# Point mutants of an antibody Fv against a Cupriavidus DUF1484 family protein

The starting design was an antibody Fv modelled against a helical surface of a DUF1484 family protein from Cupriavidus. All structures and binding outcomes here were predicted by computation, and none was measured.

Target sequence: MTTIDEMTNECLQQVRAGIDGVLVLLDHESERSEGCFSALCLLGMVKAQLDGLLAERERMLQRLVGVTGQSSSHHSAGNLA

Starting design: VH: QVQLQESGPGLVKPSETLSLTCTVSGFGFDTILIHWVRQAPGKGLEWLGVIDDDGNPDYNTPFTSRLTISVDTSKNQFSLKLSSVTAADTAVYYCARVWGQALAHWGQGTLVTVSS VL: EIVLTQSPDFQSVTPKEKVTITCRASQSVFFILHWYQQKPDQSPKLLIKHATDLMSGIPSRFSGSGSGTDFTLTINSLEAEDAATYYCQQFYSKPYTFGQGTKLEIK

Predicted starting complex, target first:
């Protein structure tokens, strides 16, 4: 994999960390603010989708690095929990 | 560090009023929301209601006619009164503090038995 | 009112094994779902906030997953001190409600 892939991963991790930081701030204020609670719910949904995409991206990158020699297994295709 | 302690009588007669106090310590100048939760012996948890330190309560629907939750901010004391009690109101009663939209700090609980 | 249904109600488990407890909500609670542990004669203790966020001081063998209506608490390598009753709770919409509880015992 290339240096561009490494820079992309760093950028995505920084985006995730930024969203986590905002979620912490919203969580603190949500008990006193319906607006903050609504924002918490919406941003948390965005964060969940981002986390899912990052997990899928990591799984795809590991398959490319791990060599497909193990792909002949009839019973093991893509089962990650 | 936040500490909560429930107190009140352990035995209440049917049809009378159950009265409990929750004393809260260890919090700073933040607004605080206190929830009341109960648990009948061998049963699950039941949310009763919440109050902020401005005295604005919200109650679980089945209890709106019988339940009063109040606060005395000068003493950091929260009170619960449940009127017209029956044996079904026998439970351990907890007060709990909300932190970040979750009940993060709980008192030890106090058992109230409703019996003749 | 949002009903939370846990599964199983009771489970007897060998130490070091993996345990999975599920919580199903009657309607979406987004991620505003919490897990509590209650040992005999003790108050509930918050384990996981917002479906997945492990509280400070809770062992890393505990984890949570899910969103919307289907949630899971996992204990990856059960310890003897994990014998307790576990509750999910939604904090999305009043009245706030708890699951009926899952009791874990050690064989």
């Amino acid at each position: 994999m290339t240096t561009i892939d490494e820079m992309t991963n760093e950028c995505l991790q920084q985006v995730r960390a930024g969203i986590d930081g905002v979620l912490v701030l919203l969580d603190h204020e949500s008990e006193r603010s319906e607006g903050c609670f609504s924002a918490l719910c919406l941003l948390g949904m965005v964060k969940a989708q981002l986390d899912g995409l990052l997990a899928e991206r990591e799984r795809m990158l590991q398959r490319l690095v791990g060599v497909t020699g193990q792909s002949s297994s009839h019973h093991s295709a893509g089962n990650l929990a | 560090q936040v500490q909560l302690q429930e107190s009140g009588p352990g035995l209440v007669k049917p049809s009378e009023t159950l009265s409990l106090t929750c004393t809260v310590s260890g919090f700073g100048f933040d607004t605080i929301l206190i929830h009341w939760v109960r648990q009948a012996p061998g049963k699950g948890l039941e949310w009763l209601g919440v109050i902020d330190d401005d005295g604005n309560p919200d109650y679980n629907t089945p209890f709106t006619s019988r339940l009063t939750i109040s606060v005395d901010t000068s003493k950091n004391q929260f009170s619960l009164k449940l009127s017209s009690v029956t044996a079904a109101d026998t439970a351990v009663y907890y007060c709990a503090r909300v932190w970040g939209q979750a009940l993060a700090h709980w008192g030890q609980g106090t058992l109230v038995t409703v019996s003749s | 009112e949002i009903v939370l249904t846990q599964s199983p109600d009771f489970q007897s488990v060998t130490p070091k094994e993996k345990v999975t407890i599920t919580c199903r909500a009657s309607q979406s609670v987004f991620f505003i779902l919490h897990w509590y542990q209650q040992k005999p004669d003790q108050s509930p203790k918050l384990l996981i906030k917002h479906a997945t966020d492990l509280m400070s001081g809770i062992p890393s063998r505990f984890s949570g997953s899910g969103s919307g209506t289907d949630f899971t608490l996992t204990i990856n390598s059960l310890e003897a001190e994990d014998a307790a009753t576990y509750y999910c709770q939604q904090f999305y919409s009043k009245p706030y409600t708890f699951g009926q509880g899952t009791k874990l015992e050690i064989k």

Residues were numbered sequentially along each chain. In CDR-L1, light-chain Phe30 lay against target Cys41 and Met45, light-chain Phe31 against target Leu40, Cys41 and Gly44, and light-chain Ile32 against target Phe37 and Cys41. Light-chain Tyr92 also covered this last pair. Target Asp27 formed a salt bridge with light-chain Lys49 and a hydrogen bond with light-chain His50.

Heavy-chain Thr31 rested on target Arg32, and heavy-chain Val98 on target Glu31. Heavy-chain Gln101 met target Ser30 and Phe37 and hydrogen-bonded to the backbone of target Glu31.

## Light-chain phenylalanine 31 to tyrosine

The modelled interface deteriorated relative to the starting design, which remained the running best. The CDR-L1 phenylalanine had covered target Leu40, Cys41 and Gly44, but the mutant could not be placed reliably. The added hydroxyl may have suited this nonpolar patch poorly.

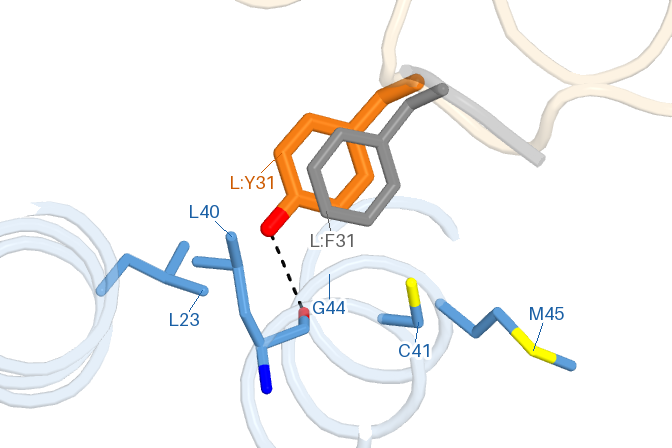
Light-chain phenylalanine 31 (gray) to tyrosine (orange), with target Leu23, Leu40, Cys41, Gly44 and Met45 (blue). In every panel, a dashed line is a polar contact in that particular model; the description keeps to bonds found in a majority of the models.

## Heavy-chain valine 98 to glutamine

This CDR-H3 mutation greatly improved the modelled interface, and the mutant became the running best. Valine had rested on target Glu31, which glutamine only grazed. Heavy-chain Gln101 moved its hydrogen bond from the backbone of target Glu31 to that of Asp27, while light-chain Ile32 reached target Leu40 and light-chain Ser67 reached target Met45. The benefit may therefore have come from a resettling of the wider interface.

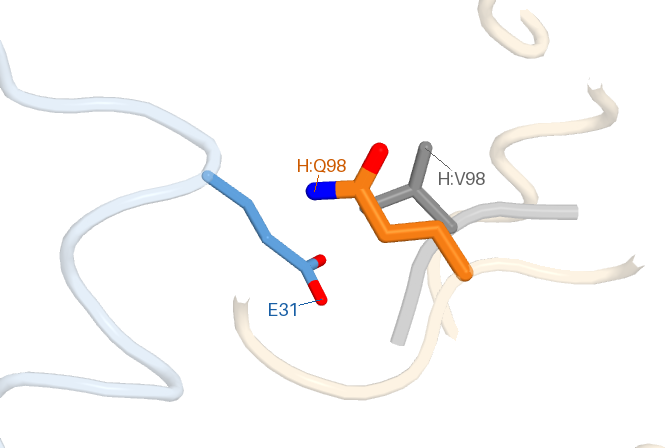
Heavy-chain valine 98 to glutamine, beside target Glu31.

## Heavy-chain glycine 100 to alanine

With alanine here in CDR-H3, the modelled interface deteriorated sharply. The backbone hydrogen bond to target Glu31 survived. However, heavy-chain Gln101 exchanged its hydrogen bonds with target Asp27 for bonding to the backbone of target Ser30, and light-chain Ile32 left target Leu40. The loop probably needed glycine's small size or backbone freedom.

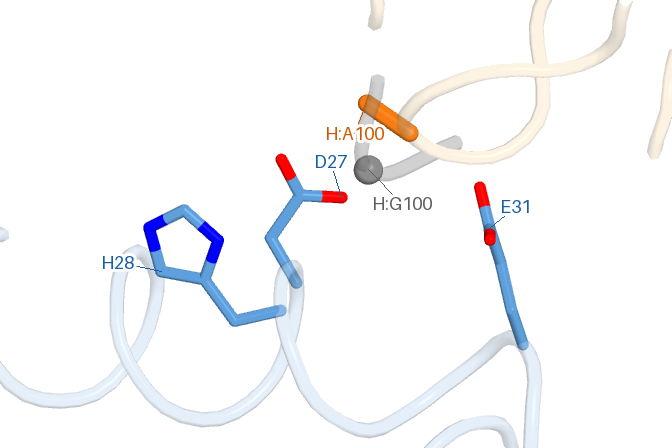
Heavy-chain glycine 100 to alanine, with target Asp27, His28 and Glu31.

## Light-chain phenylalanine 31 to leucine

Leucine caused a large deterioration in the modelled interface. Whereas phenylalanine had lain across target Leu40, Cys41 and Gly44, the mutant had no dependable pose from which to read contacts. Hydrophobicity alone was apparently insufficient at this position.

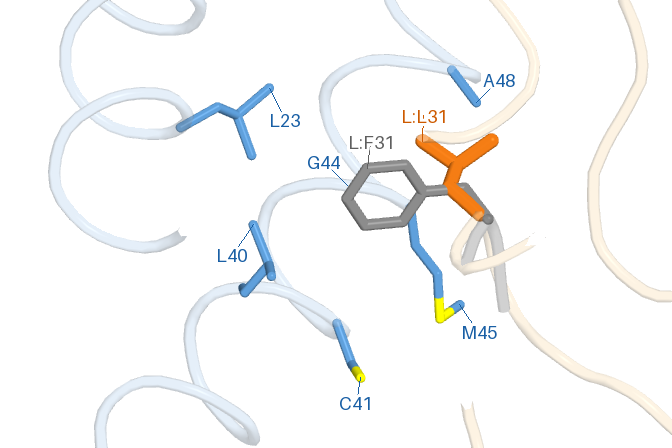
Light-chain phenylalanine 31 to leucine, near target Leu40, Cys41, Gly44 and Met45.

## Light-chain histidine 50 to lysine

The modelled interface deteriorated markedly in this CDR-L2 mutant. Histidine had both pressed against and hydrogen-bonded to target Asp27, and lysine formed a salt bridge instead. Heavy-chain Asp52 and Asp53 gained salt bridges to target Arg32, but heavy-chain Gln101 lost its hydrogen bonds with target Asp27, and light-chain Ile32 lost target Leu40. The new charge pairs seemingly could not compensate for the disturbed network around the target aspartate.

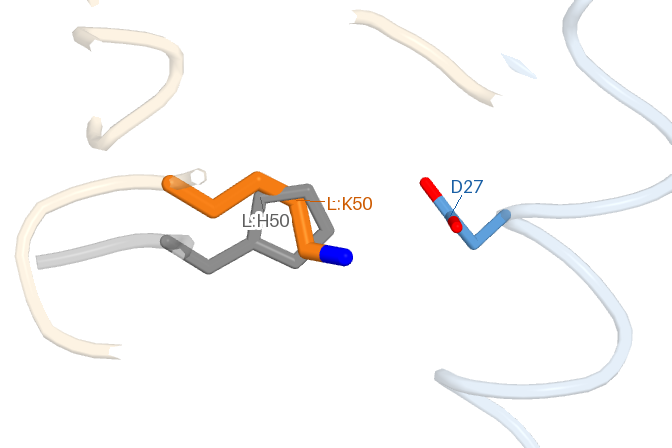
Light-chain histidine 50 to lysine, beside target Asp27.

## Light-chain phenylalanine 91 to tryptophan

A severe deterioration of the modelled interface followed this CDR-L3 mutation. Both rings only brushed target Phe37, and the losses lay elsewhere: heavy-chain Gln101 parted from target Phe37, light-chain Phe30 from target Cys41, and light-chain Ile32 from target Leu40. The larger indole may have displaced its neighbours.

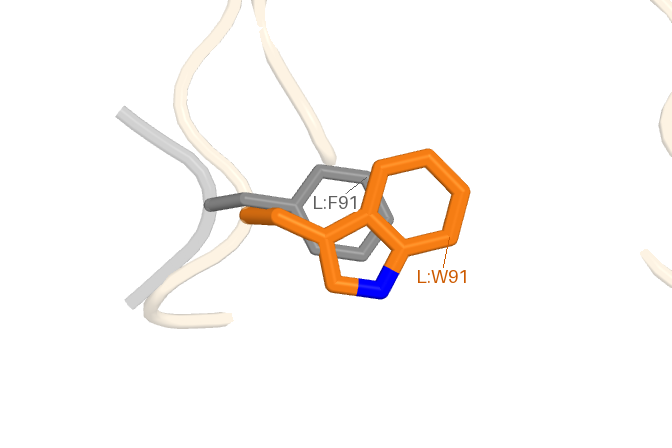
Light-chain phenylalanine 91 to tryptophan, with no target residue near enough to be drawn.

## Light-chain phenylalanine 30 to asparagine

The modelled interface was essentially unchanged, and the running best kept phenylalanine. Asparagine met target Cys41 and Met45 as the ring had, suggesting that this CDR-L1 position did not require an aromatic side chain.

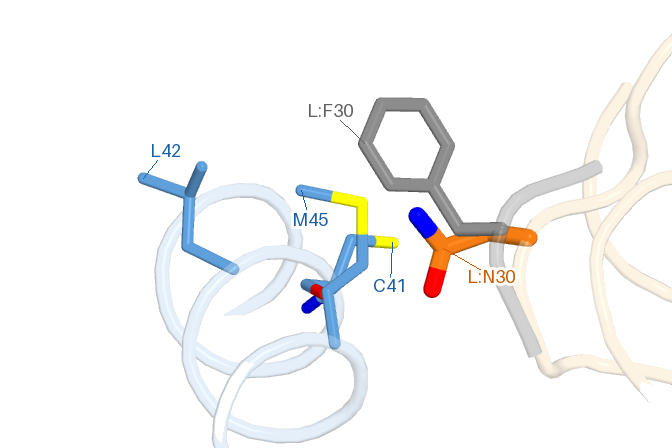
Light-chain phenylalanine 30 to asparagine, with target Cys41, Leu42 and Met45.

## Heavy-chain threonine 31 to serine

Serine in CDR-H1 left the modelled interface much as it was and was not carried forward. Both residues made only glancing contact with target Glu31 and Arg32, so threonine's methyl group appeared to contribute little.

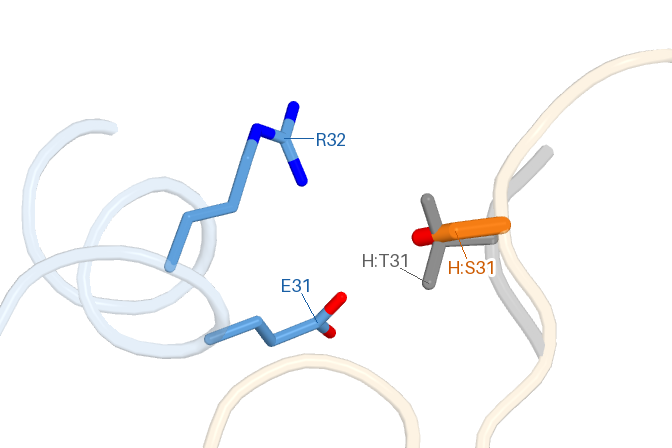
Heavy-chain threonine 31 to serine, beside target Glu31 and Arg32.

## Light-chain tyrosine 92 to serine

In this CDR-L3 mutant, the modelled interface deteriorated. Tyrosine had covered target Phe37 and Cys41, whereas serine scarcely reached the former and lost the latter. Removing the ring probably left this nonpolar surface less well buried.

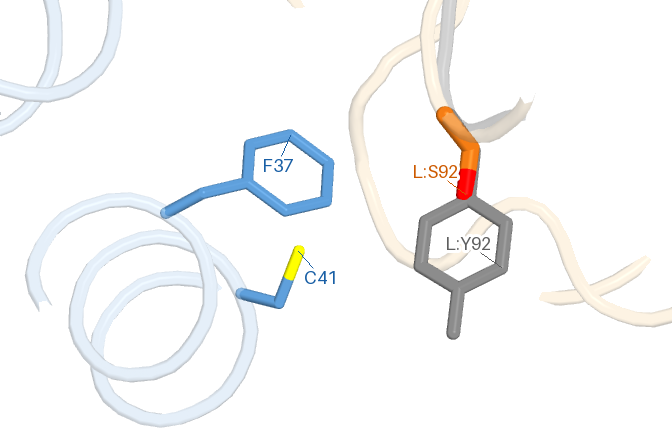
Light-chain tyrosine 92 to serine, with target Phe37 and Cys41.

## Light-chain phenylalanine 31 to serine

The modelled interface deteriorated steeply with serine, and no trustworthy pose emerged. A small polar residue was plausibly a poor substitute for the ring against target Leu40, Cys41 and Gly44.

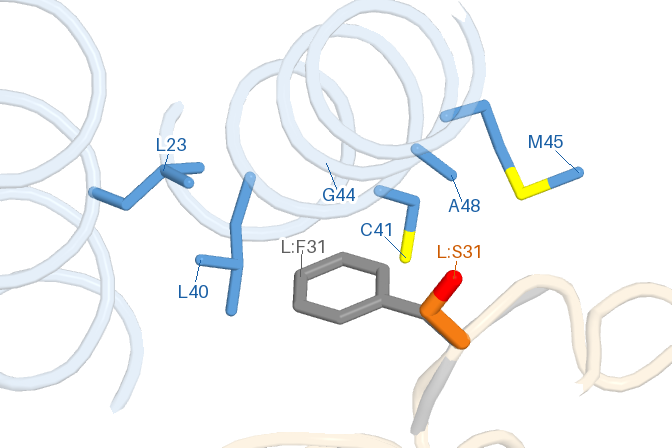
Light-chain phenylalanine 31 to serine, laid onto the earlier design's pose near target Leu40, Cys41 and Gly44.

## Light-chain phenylalanine 31 to glutamine

Glutamine likewise brought a large deterioration of the modelled interface. Its placement was uncertain, so no new contacts could be compared with phenylalanine's at target Leu40, Cys41 and Gly44. Extra length did not seem to make a polar side chain acceptable here.

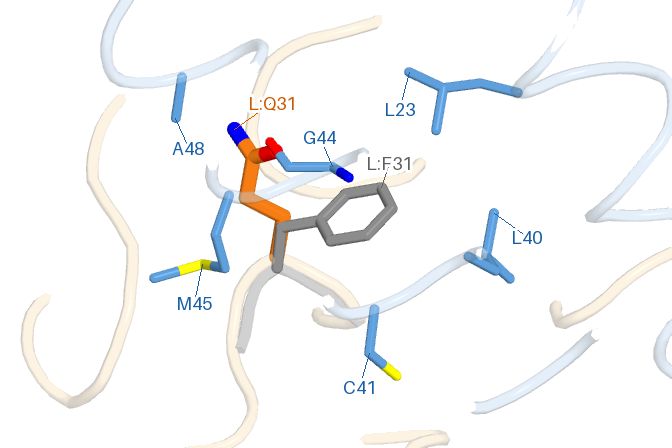
Light-chain phenylalanine 31 to glutamine, superimposed on the earlier design's pose near target Leu40, Cys41 and Gly44.

## Light-chain tyrosine 92 to tryptophan

With tryptophan, the modelled interface deteriorated greatly. The new ring still met target Phe37 and Cys41, but light-chain Ile32 and Ser67 lost target Leu40 and Met45, respectively. Heavy-chain Gln101 also shifted its hydrogen bonding from the backbone of target Asp27 to target Ser30. Taken with the serine mutant, this suggested a site sized for tyrosine.

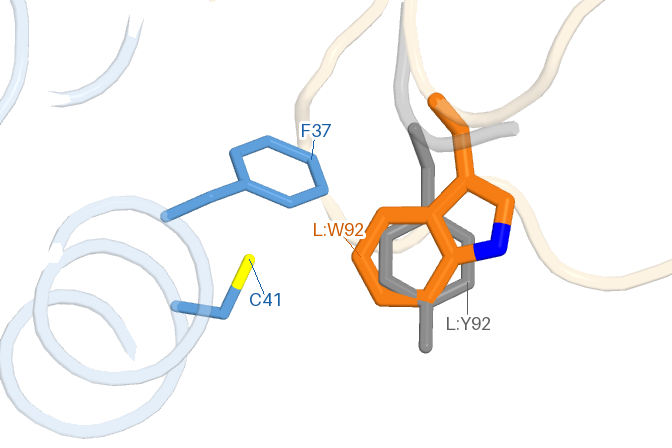
Light-chain tyrosine 92 to tryptophan, with target Phe37 and Cys41.

## Light-chain histidine 50 to tryptophan

This mutation made the modelled interface deteriorate. Tryptophan retained histidine's hydrogen bond and packing with target Asp27 and also reached target Leu23 and Leu40, while heavy-chain Thr31 settled against target Arg32. These added contacts did not explain the outcome.

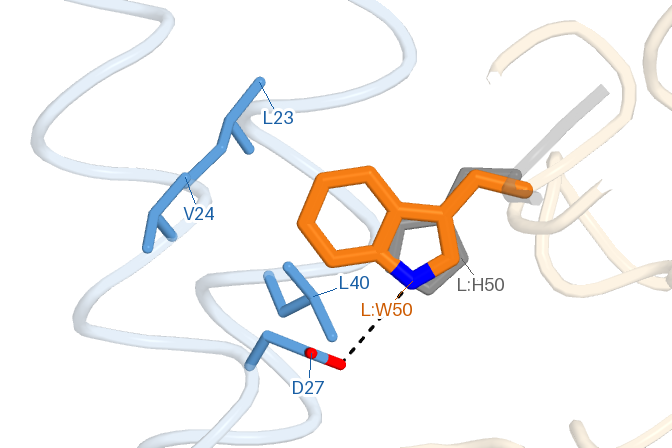
Light-chain histidine 50 to tryptophan, with target Leu23, Val24, Asp27 and Leu40.

## Heavy-chain glutamine 101 to threonine

The modelled interface improved, and this CDR-H3 mutation joined heavy-chain Gln98 in the running best. Threonine gave up contact with target Ser30 but stayed against target Phe37, and its backbone still bonded to target Asp27. Where glutamine's side chain had bonded to that aspartate's backbone, threonine's bonded to its side chain. A short hydroxyl-bearing residue may have been the better partner, engaging the carboxylate with less flexibility to lose.

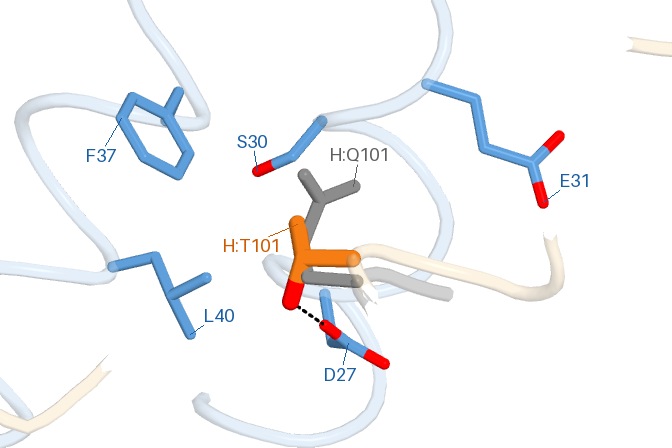
Heavy-chain glutamine 101 to threonine, with target Asp27, Ser30, Glu31, Phe37 and Leu40.

## Light-chain phenylalanine 31 to isoleucine

Isoleucine improved the modelled interface and was carried into the running best. Of phenylalanine's contacts with target Leu40, Cys41 and Gly44, it kept only the last, so contacts alone did not account for the gain. Because leucine and the more polar replacements had fared poorly, a nonpolar, beta-branched shape may have fitted especially well over the target glycine.

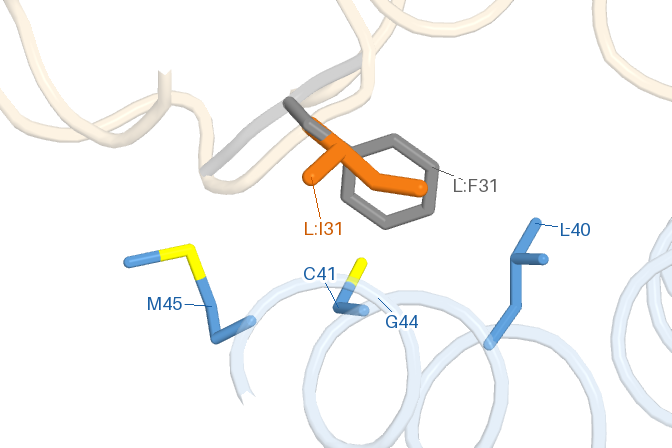
Light-chain phenylalanine 31 to isoleucine, with target Leu40, Cys41, Gly44 and Met45.

## Heavy-chain leucine 33 to tyrosine

The modelled interface held steady in this CDR-H1 mutant, and leucine was retained. Tyrosine kept the contact with target Glu31 and added a hydrogen bond to its backbone. That bond may only have repaid the cost of taking the hydroxyl out of water.

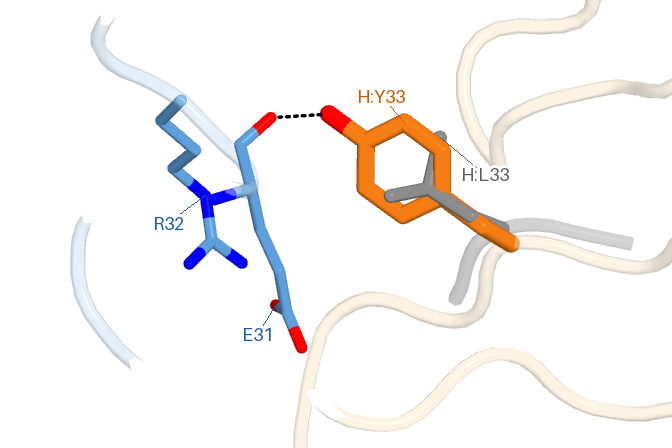
Heavy-chain leucine 33 to tyrosine, beside target Glu31 and Arg32.

## Heavy-chain aspartate 58 to serine

This CDR-H2 mutation made no appreciable difference to the modelled interface and was not kept. Neither residue contacted the target consistently, which probably explained why removing the charge mattered little.

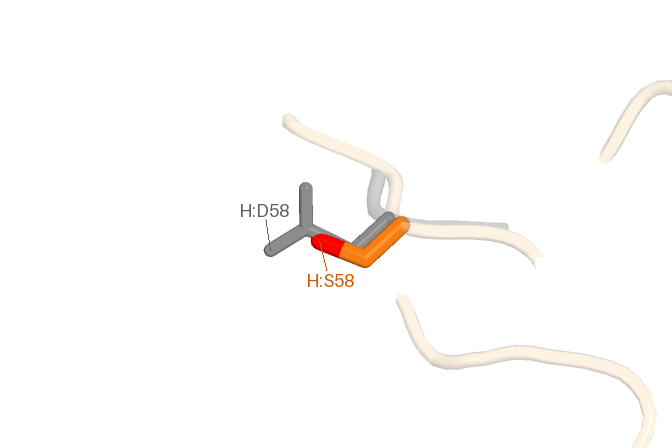
Heavy-chain aspartate 58 to serine, with no target residue close enough to be shown.

## The final design and what the target favored

The best design overall combined heavy-chain valine 98 to glutamine, heavy-chain glutamine 101 to threonine and light-chain phenylalanine 31 to isoleucine. Its modelled interface was greatly improved over the start and was predicted with confidence.

Final design: VH: QVQLQESGPGLVKPSETLSLTCTVSGFGFDTILIHWVRQAPGKGLEWLGVIDDDGNPDYNTPFTSRLTISVDTSKNQFSLKLSSVTAADTAVYYCARQWGTALAHWGQGTLVTVSS VL: EIVLTQSPDFQSVTPKEKVTITCRASQSVFIILHWYQQKPDQSPKLLIKHATDLMSGIPSRFSGSGSGTDFTLTINSLEAEDAATYYCQQFYSKPYTFGQGTKLEIK

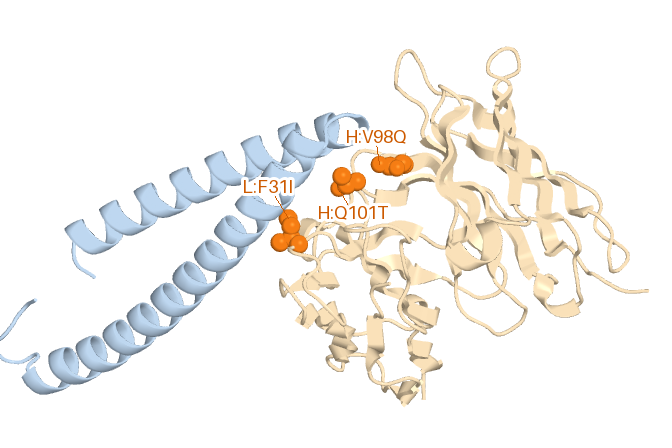
The final complex, with the target pale blue, the binder pale orange and the side chains that differ from the start as orange spheres.

The predictions favored a polar network around target Asp27, comprising a salt bridge from light-chain Lys49 and hydrogen bonds from light-chain His50 and heavy-chain Thr101. Nearby, heavy-chain Gly100 and Leu33 engaged target Glu31, and heavy-chain Thr31 engaged target Arg32. Glutamine was preferred to valine at heavy-chain position 98 despite making little direct contact.

Along the target's nonpolar stretch from Phe37 to Met45, the predictions favored closely fitted side chains: light-chain Ile31 over target Gly44, light-chain Ile32 across target Phe37, Leu40 and Cys41, and the ring of light-chain Tyr92 on target Phe37 and Cys41. Light-chain Phe30 and framework Ser67 covered target Met45.

Light-chain position 30 and heavy-chain positions 31, 33 and 58 tolerated the replacements tried. The predictions disfavored tryptophan at light-chain positions 50, 91 and 92, lysine at light-chain 50, serine at light-chain 92, alanine at heavy-chain 100, and tyrosine, leucine, serine or glutamine at light-chain 31. Overall, they favored side chains that suited both the target surface and their neighbours over added bulk or charge.